# Designing a nanobody against a Dictyostelium PH domain

The target is the PH domain listed under guanine nucleotide-binding protein alpha-3 subunit from Dictyostelium discoideum.

Target sequence: RETLRAYLSKKGHVVKNWKLRLFVLKPGSSYMEYFVDETKEQQHLPQGRVPLYGTRVMEYVYNSNNNPREFCLSVETENKNWIISTGSKAQQLEWIEAIKHAIE

Starting nanobody, numbered sequentially along its chain: QVQLVESGGGLVQAGGSLTLSCVASGRIYSVLGLGWFRQAPGKEREFVAAIIFVDRTTNYADSVKGRFTISRDDAKNTVYLQMNSLKPEETAVYYCAALRRPSDTPTVSDVKYWGQGTQVTVSS

Predicted structure:
Amino acid sequence: RETLRAYLSKKGHVVKNWKLRLFVLKPGSSYMEYFVDETKEQQHLPQGRVPLYGTRVMEYVYNSNNNPREFCLSVETENKNWIISTGSKAQQLEWIEAIKHAIE
Amino acid sequence: QVQLVESGGGLVQAGGSLTLSCVASGRIYSVLGLGWFRQAPGKEREFVAAIIFVDRTTNYADSVKGRFTISRDDAKNTVYLQMNSLKPEETAVYYCAALRRPSDTPTVSDVKYWGQGTQVTVSS
């Protein structure tokens, strides 16, 4: 499997708006990293990490009259959930499958 | 790797309209989005318009606001630039560009991949 890499939006944990982040999922990694942008990725300075151990990934329905997002997914742990918006149905399914495979 | 193929350039009278297309292939979601730059003879490439894939926000150079519209066909991996009320000084090679990072005013350093370019000629 190849590294999966894309700009996606994630819901903030403190300020609950959508934030653009470069998400990187490397084969064999126990976590998925996200970066503010490619410059931070090149500097190896992630904004955060999503653990893949003991997590669930699924399609997520985000319904907002003001800012709807059609192609979301969630990654859920005991302590923290990430809500991630993708740009298309194809991208949503690709990321869900890649994350599920990495969890197993 | 992303490959970009532009089309739709040509000759148009001043005040006329033209639609440019950019078909993207490869790992298109590895870049932030697509945009258009243009280069007139003897000038540097300058930003025209951009659209971000994940949230579909658009950004325009001040000189084209209200006349140009960038849009995306999700099903075809294609980005369009509708150019209305064209001026002779907008004669240039127009380049599709894949953006590597967010910017309010993208520059050539924010571009990861370029298309071959398509010539737009606006006659008086």

Every structure and outcome here is a computer prediction, with no laboratory measurement behind it.

## 1. Asp55Gln+Arg100Ser

What happens when the starting design, our reference, loses one charge in CDR2 and another in CDR3?

Result: Predicted binding is weaker, and the variant cannot be placed reliably. In the reference, Asp55 only grazes target Arg69, whereas Arg100 makes a backbone hydrogen bond to target Tyr7 and a salt bridge with target Glu38. Serine cannot form that bridge, a plausible cost, though either swap could be responsible.

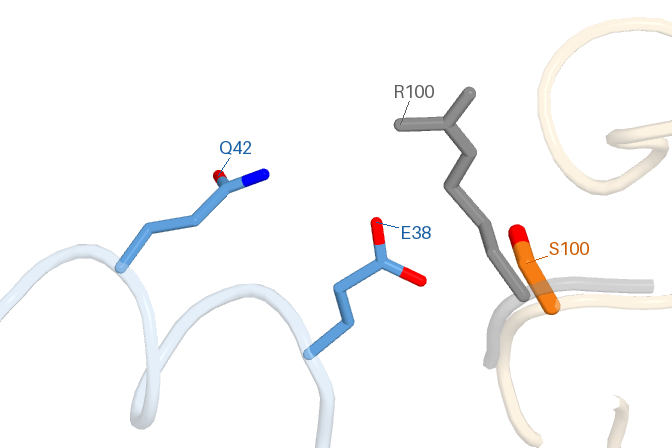
Arg100Ser near target Glu38 and Gln42, with the old side chain gray, the new one orange and target residues blue. These views use one predicted model apiece and draw its polar contacts as dashes; the text counts only contacts that most of the models share.

## 2. Tyr29Ser+Val31Pro

How does CDR1 respond to a smaller side chain and a rigid proline?

Result: The variant ranks better and becomes the reference. Tyr29 packed on target Gln91 and shared a backbone hydrogen bond with target Tyr7; Ser29 instead hydrogen-bonds to target Glu94, a natural partner for a hydroxyl. Val31 brushed target Tyr7, while Pro31 has no lasting contact.

The pose shifts. Binder Val54 gains packing on target Ser85 and a backbone hydrogen bond to target Arg69, and framework Arg72 bonds to the backbone of target Gly87. These gains apparently outweigh losing both Arg100 interactions and binder Ser30's backbone bond to target Arg5.

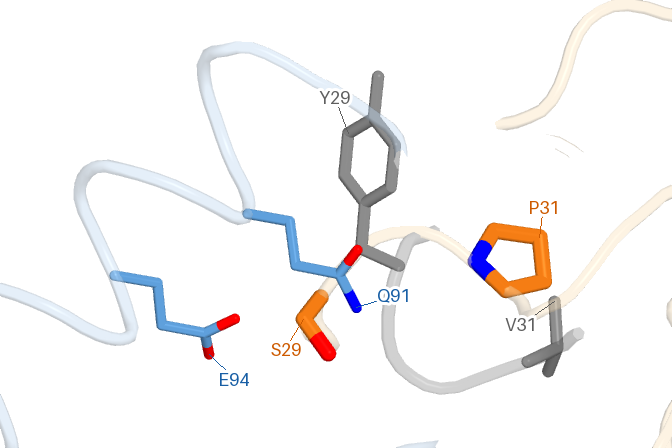
Tyr29Ser+Val31Pro near target Gln91 and Glu94, with the old binder overlaid on the new pose.

## 3. Arg100Lys+Pro102Leu

What comes of keeping a positive charge in CDR3 while trading proline for leucine?

Result: Predicted affinity is far lower, with no dependable pose. Arg100 now only skims target Tyr7 and Glu38, but Pro102 packs on target Tyr7 and Leu20. Leucine is also hydrophobic, so proline's compact shape or backbone restraint may be what is missed.

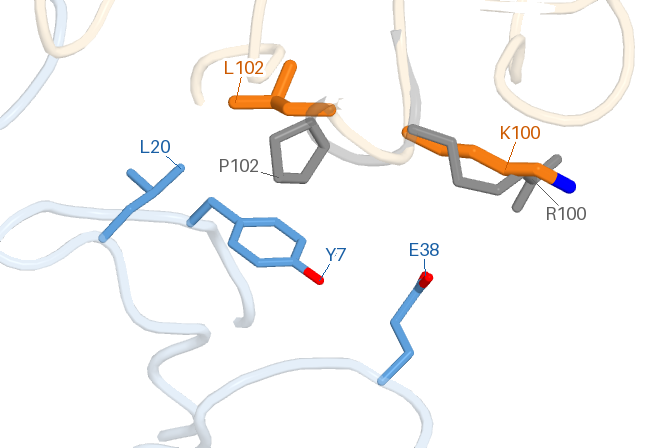
Arg100Lys+Pro102Leu overlaid on the reference pose, beside target Tyr7, Leu20 and Glu38.

## 4. Ser29Phe+Ser30Trp

How do two aromatics fare in place of CDR1's serines?

Result: They underperform in silico. Ser29 hydrogen-bonded to target Glu94 and Ser30 to target Ser88, but neither ring finds a stable contact. Binder Val54 also leaves target Ser85. The added bulk seems to cost polar bonds without supplying packing.

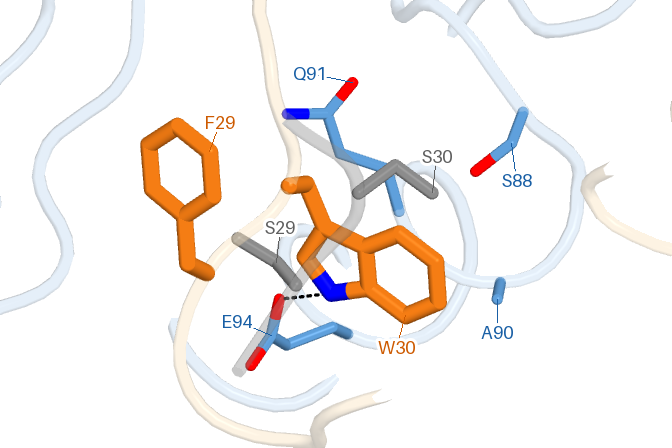
Ser29Phe+Ser30Trp near target Ser88, Ala90, Gln91 and Glu94.

## 5. Ser30Trp+Pro102Glu

What if the CDR1 tryptophan is paired with an acid in CDR3?

Result: A large predicted loss follows, and the pose becomes uncertain. Ser30's hydroxyl, which bonded to target Ser88, is gone, and a charge replaces the proline lying on target Tyr7 and Leu20. Variant 4 retained a pose with Trp30, which casts suspicion on Glu102.

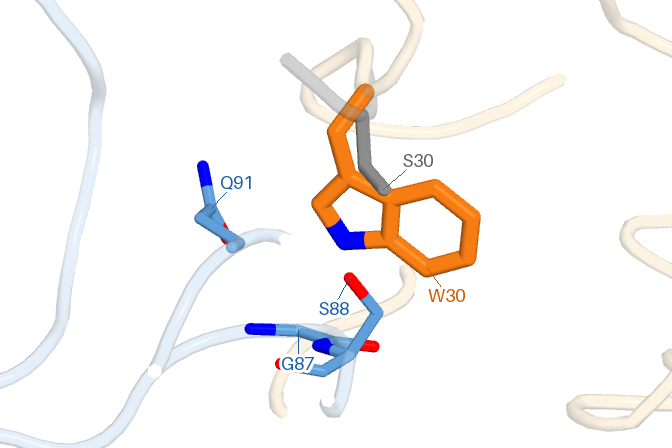
Ser30Trp overlaid on the reference pose, near target Gly87, Ser88 and Gln91.

## 6. Ser30Glu+Asp55Glu+Thr105Arg

What does one swap to a long, charged residue in each CDR do?

Result: Predicted binding is stronger, and all three swaps carry into the new reference. Where Asp55 grazed target Arg69, Glu55 packs on target Leu20, probably helped by its extra methylene. Glu30 gives up the bond to target Ser88, and position 105 has no steady contact before or after.

CDR1 also engages a target helix more fully: binder Arg27 forms a salt bridge with Glu94, Ile28 packs on Ala90, and Ser29 adds a backbone hydrogen bond to Gln91. No single swap can be credited.

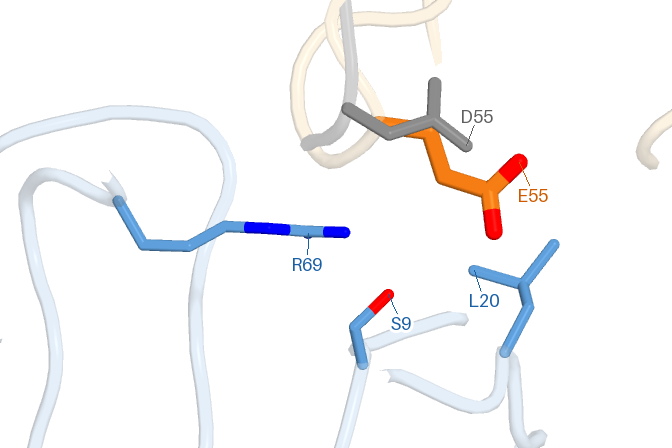
Asp55Glu near target Ser9, Leu20 and Arg69.

## 7. Leu32Trp+Pro102Glu

How does a larger ring in CDR1 combine with glutamate in CDR3?

Result: The variant ranks far worse and lacks a trustworthy pose. Binder Leu32 and Pro102 both packed on target Tyr7, with Pro102 also covering target Leu20. Tryptophan may crowd this hydrophobic patch, and burying glutamate there would be costly.

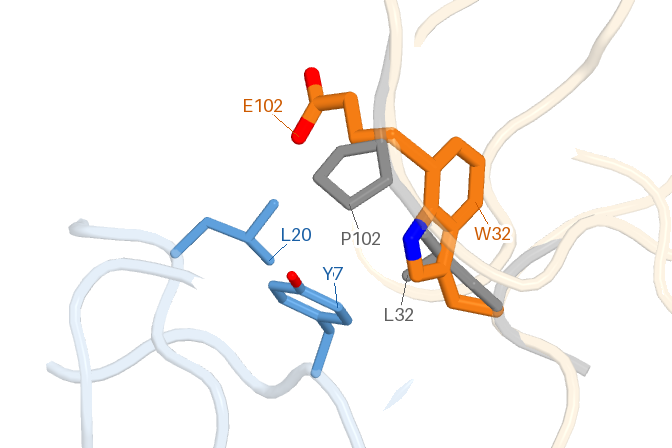
Leu32Trp+Pro102Glu overlaid on the reference pose, beside target Tyr7 and Leu20.

## 8. Leu32Val+Val54Tyr+Pro102Asp

What follows from shrinking a CDR1 residue, enlarging one in CDR2 and adding an acid to CDR3?

Result: Predicted affinity drops steeply, and no convincing pose emerges. Val54 nestled against target Leu8, Ser85, Thr86 and Gly87, a space tyrosine may overfill. Both Leu32 and Pro102, which packed on target Tyr7, change too, so blame cannot be assigned.

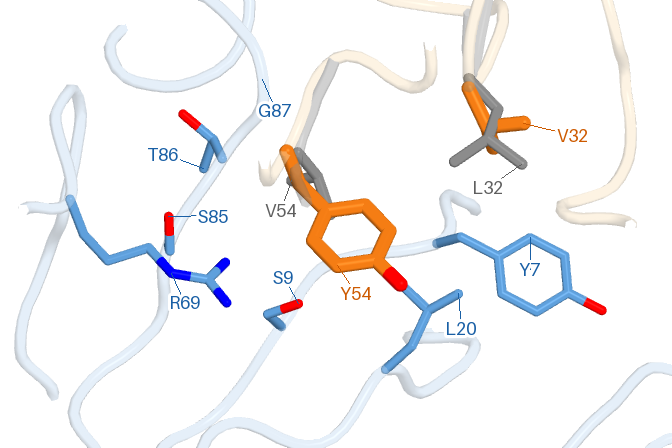
Leu32Val+Val54Tyr overlaid on the reference pose, near target Tyr7, Leu20, Arg69 and Ser85 to Gly87.

## 9. Pro31Val+Arg105Thr

What happens when these CDR1 and CDR3 positions return to their starting residues?

Result: This is a predicted loss. Neither position holds a steady target contact in either form, so direct contacts do not explain it. Binder Val54 gains target Ser9, but binder Ile28 and Ser29 stop packing on target Ala90, and framework Asp74 leaves target Phe71. An indirect effect on loop shape is possible.

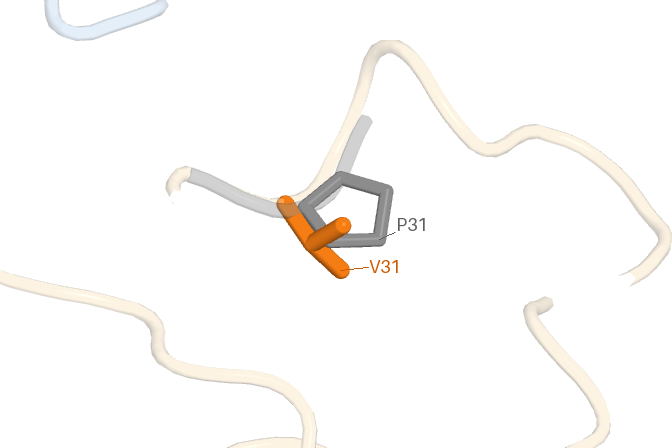
Pro31Val, with no target residue near enough to draw.

## 10. Ile28Phe+Ser29Arg

How do a ring and a positive charge perform side by side in CDR1?

Result: Predicted binding weakens. Ser29 hydrogen-bonded to target Gln91 and Glu94; Arg29 packs on Glu94 and forms salt bridges with it and target Glu2. However, binder Arg27 loses its own Glu94 bridge, and Phe28 lacks Ile28's contact with target Ala90. Binder Phe53 and Asp74 also leave target Gly87 and Phe71, respectively. The new bridges apparently cannot repay these losses.

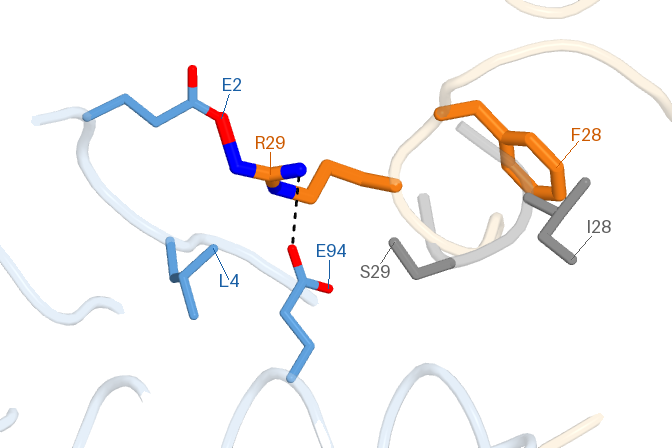
Ile28Phe+Ser29Arg near target Glu2, Leu4 and Glu94, with the old binder overlaid on the new pose.

## 11. Ser29Phe+Arg101Pro

What if one polar residue each in CDR1 and CDR3 turns nonpolar?

Result: The variant underperforms badly in silico. Phe29 packs on target Ala90 and Gln91, as serine did, but loses both hydrogen bonds. Pro101 rests on target Tyr7, giving up Arg101's salt bridge with target Glu38.

Binder Glu30 gains a bridge with target Arg5, and binder Leu32 reaches target Leu20, but Ile28, Phe53 and Asp74 of the binder all lose packing. This exchange appears to be a poor one.

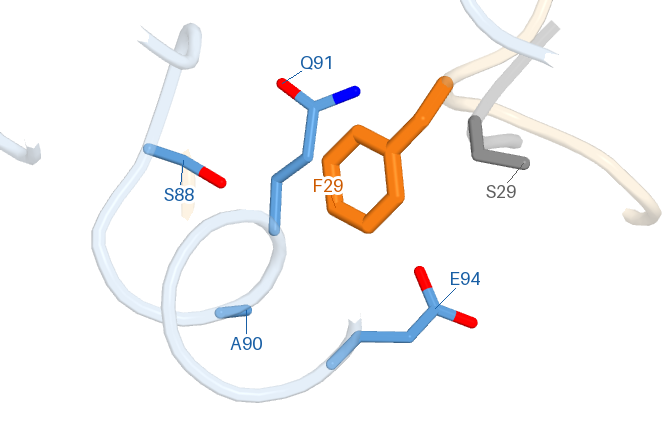
Ser29Phe near target Ser88, Ala90, Gln91 and Glu94, with the old binder overlaid on the new pose.

## 12. Leu32Ile+Val54Lys+Arg56Tyr

How does moving a positive charge within CDR2 work alongside an isomer swap in CDR1?

Result: Predicted affinity is much lower, and the binder's placement is unresolved. Lysine puts a charge into Val54's snug site around target Leu8 and Ser85, while tyrosine cannot reproduce Arg56's salt bridge with target Glu70. Isoleucine might also fit target Tyr7 differently from Leu32.

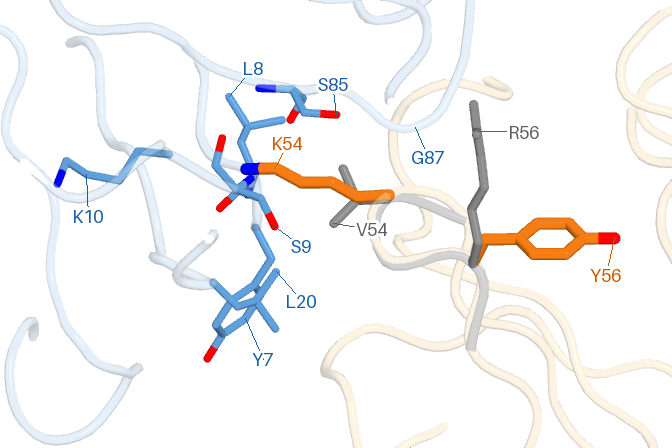
Val54Lys+Arg56Tyr overlaid on the reference pose, near target Leu8, Ser9, Lys10, Ser85 and Gly87.

## 13. Ser29Arg+Pro102Thr

What does arginine in CDR1 do with a small, uncharged replacement in CDR3?

Result: The pair ranks far worse, without a credible pose. It removes Ser29's hydroxyl from beside target Glu94 and Pro102's ring from target Tyr7 and Leu20. Arg29 still allowed a pose in variant 10, so losing proline is the likelier source of the extra damage.

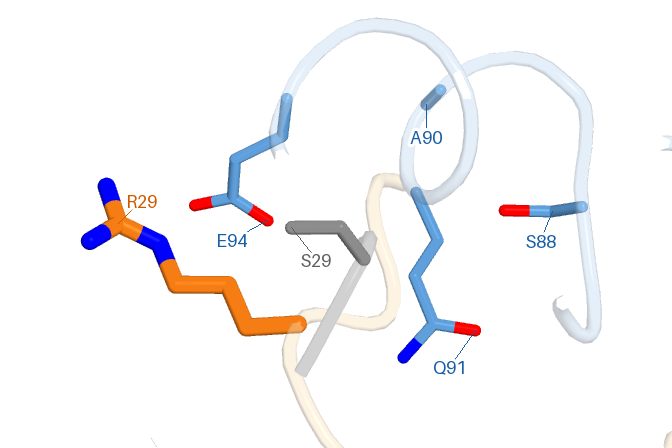
Ser29Arg near target Ser88, Ala90, Gln91 and Glu94.

## 14. Arg27Trp+Glu55Gly

How do tryptophan in CDR1 and glycine in CDR2 compare with the charged residues they replace?

Result: Predicted binding is weaker. Trp27 finds no substitute for Arg27's bridge with target Glu94. Gly55, lacking a side chain, gives up target Leu20 and just brushes target Arg69.

Binder Val54 picks up target Ser9 and Leu20, and binder Glu30 bonds to target Ser88. Yet binder Ile28 and Ser29 leave target Ala90, and Ser29 loses its bond to target Gln91, suggesting a looser hold on the helix.

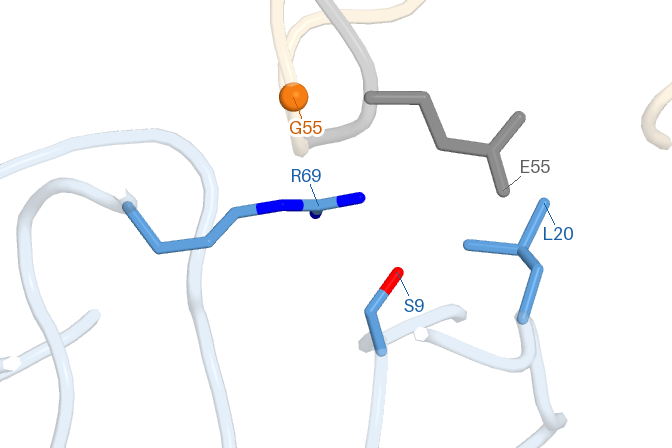
Glu55Gly near target Ser9, Leu20 and Arg69.

## 15. Phe53Ile+Arg56Trp

What happens when CDR2 loses one aromatic and gains another?

Result: The predicted loss is large, and no pose is well supported. Phe53 lay on target Gly87, whose exposed backbone suits a flat ring. Arg56 packed on target Glu70 and paired with its charge, which tryptophan cannot do. Either change could matter.

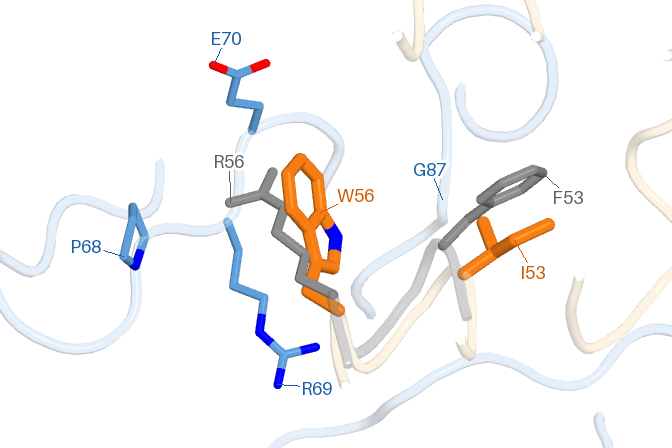
Phe53Ile+Arg56Trp near target Pro68, Arg69, Glu70 and Gly87.

## 16. Arg27His+Arg101Tyr

How does the binder fare with rings replacing arginines in CDR1 and CDR3?

Result: Predicted affinity falls sharply, leaving the pose in doubt. Arg27 formed a salt bridge with target Glu94, and Arg101 with target Glu38. Histidine is mostly neutral at physiological pH and tyrosine is uncharged, so both bridges are probably forfeited.

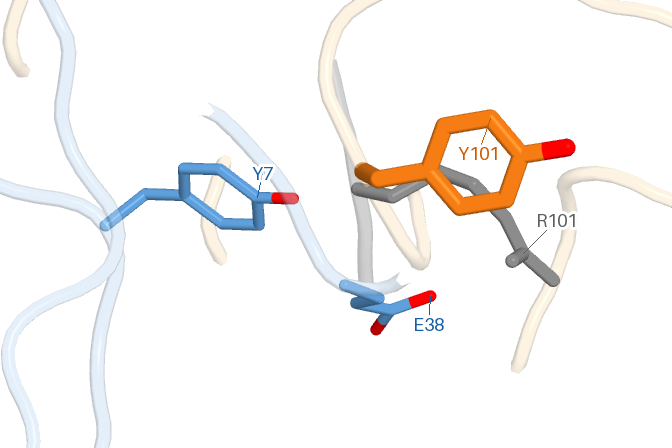
Arg101Tyr near target Tyr7 and Glu38.

## The best design

Variant 6 is the overall best, carrying Tyr29Ser+Ser30Glu+Val31Pro+Asp55Glu+Thr105Arg. It ranks far better than the start, although its predicted interface is only moderately confident.

Final sequence: QVQLVESGGGLVQAGGSLTLSCVASGRISEPLGLGWFRQAPGKEREFVAAIIFVERTTNYADSVKGRFTISRDDAKNTVYLQMNSLKPEETAVYYCAALRRPSDRPTVSDVKYWGQGTQVTVSS

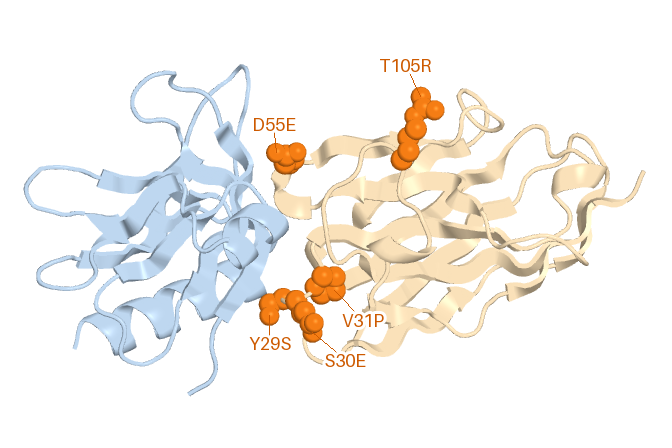
The final complex, with the target pale blue, the binder pale orange and side chains that differ from the start as orange spheres.

## What this target wants

Because swaps were always combined, single-position preferences are inferences. The predictions favor compact hydrophobic residues at the center: binder Leu32 and Pro102 on target Tyr7, Pro102 also on target Leu20, and binder Val54 against target Leu8 and Ser85 to Gly87. Nearby, binder Phe53 covers target Gly87, and binder Glu55 reaches Leu20.

At the target helix bearing Ala90, Gln91 and Glu94, they favor aliphatic Ile28 and small, hydrogen-bonding Ser29 on the binder. Binder arginines 27, 56 and 101 supply positive charges for target Glu94, Glu70 and Glu38, respectively, while framework Arg72 and Asp74 add contacts with target Gly87 and Phe71.

The predictions disfavor replacing binder Pro102, adding bulk or charge at 54, placing large side chains at 29, and removing those three salt bridges. They also favor keeping Pro31 and Arg105 together, even though neither steadily touches the target.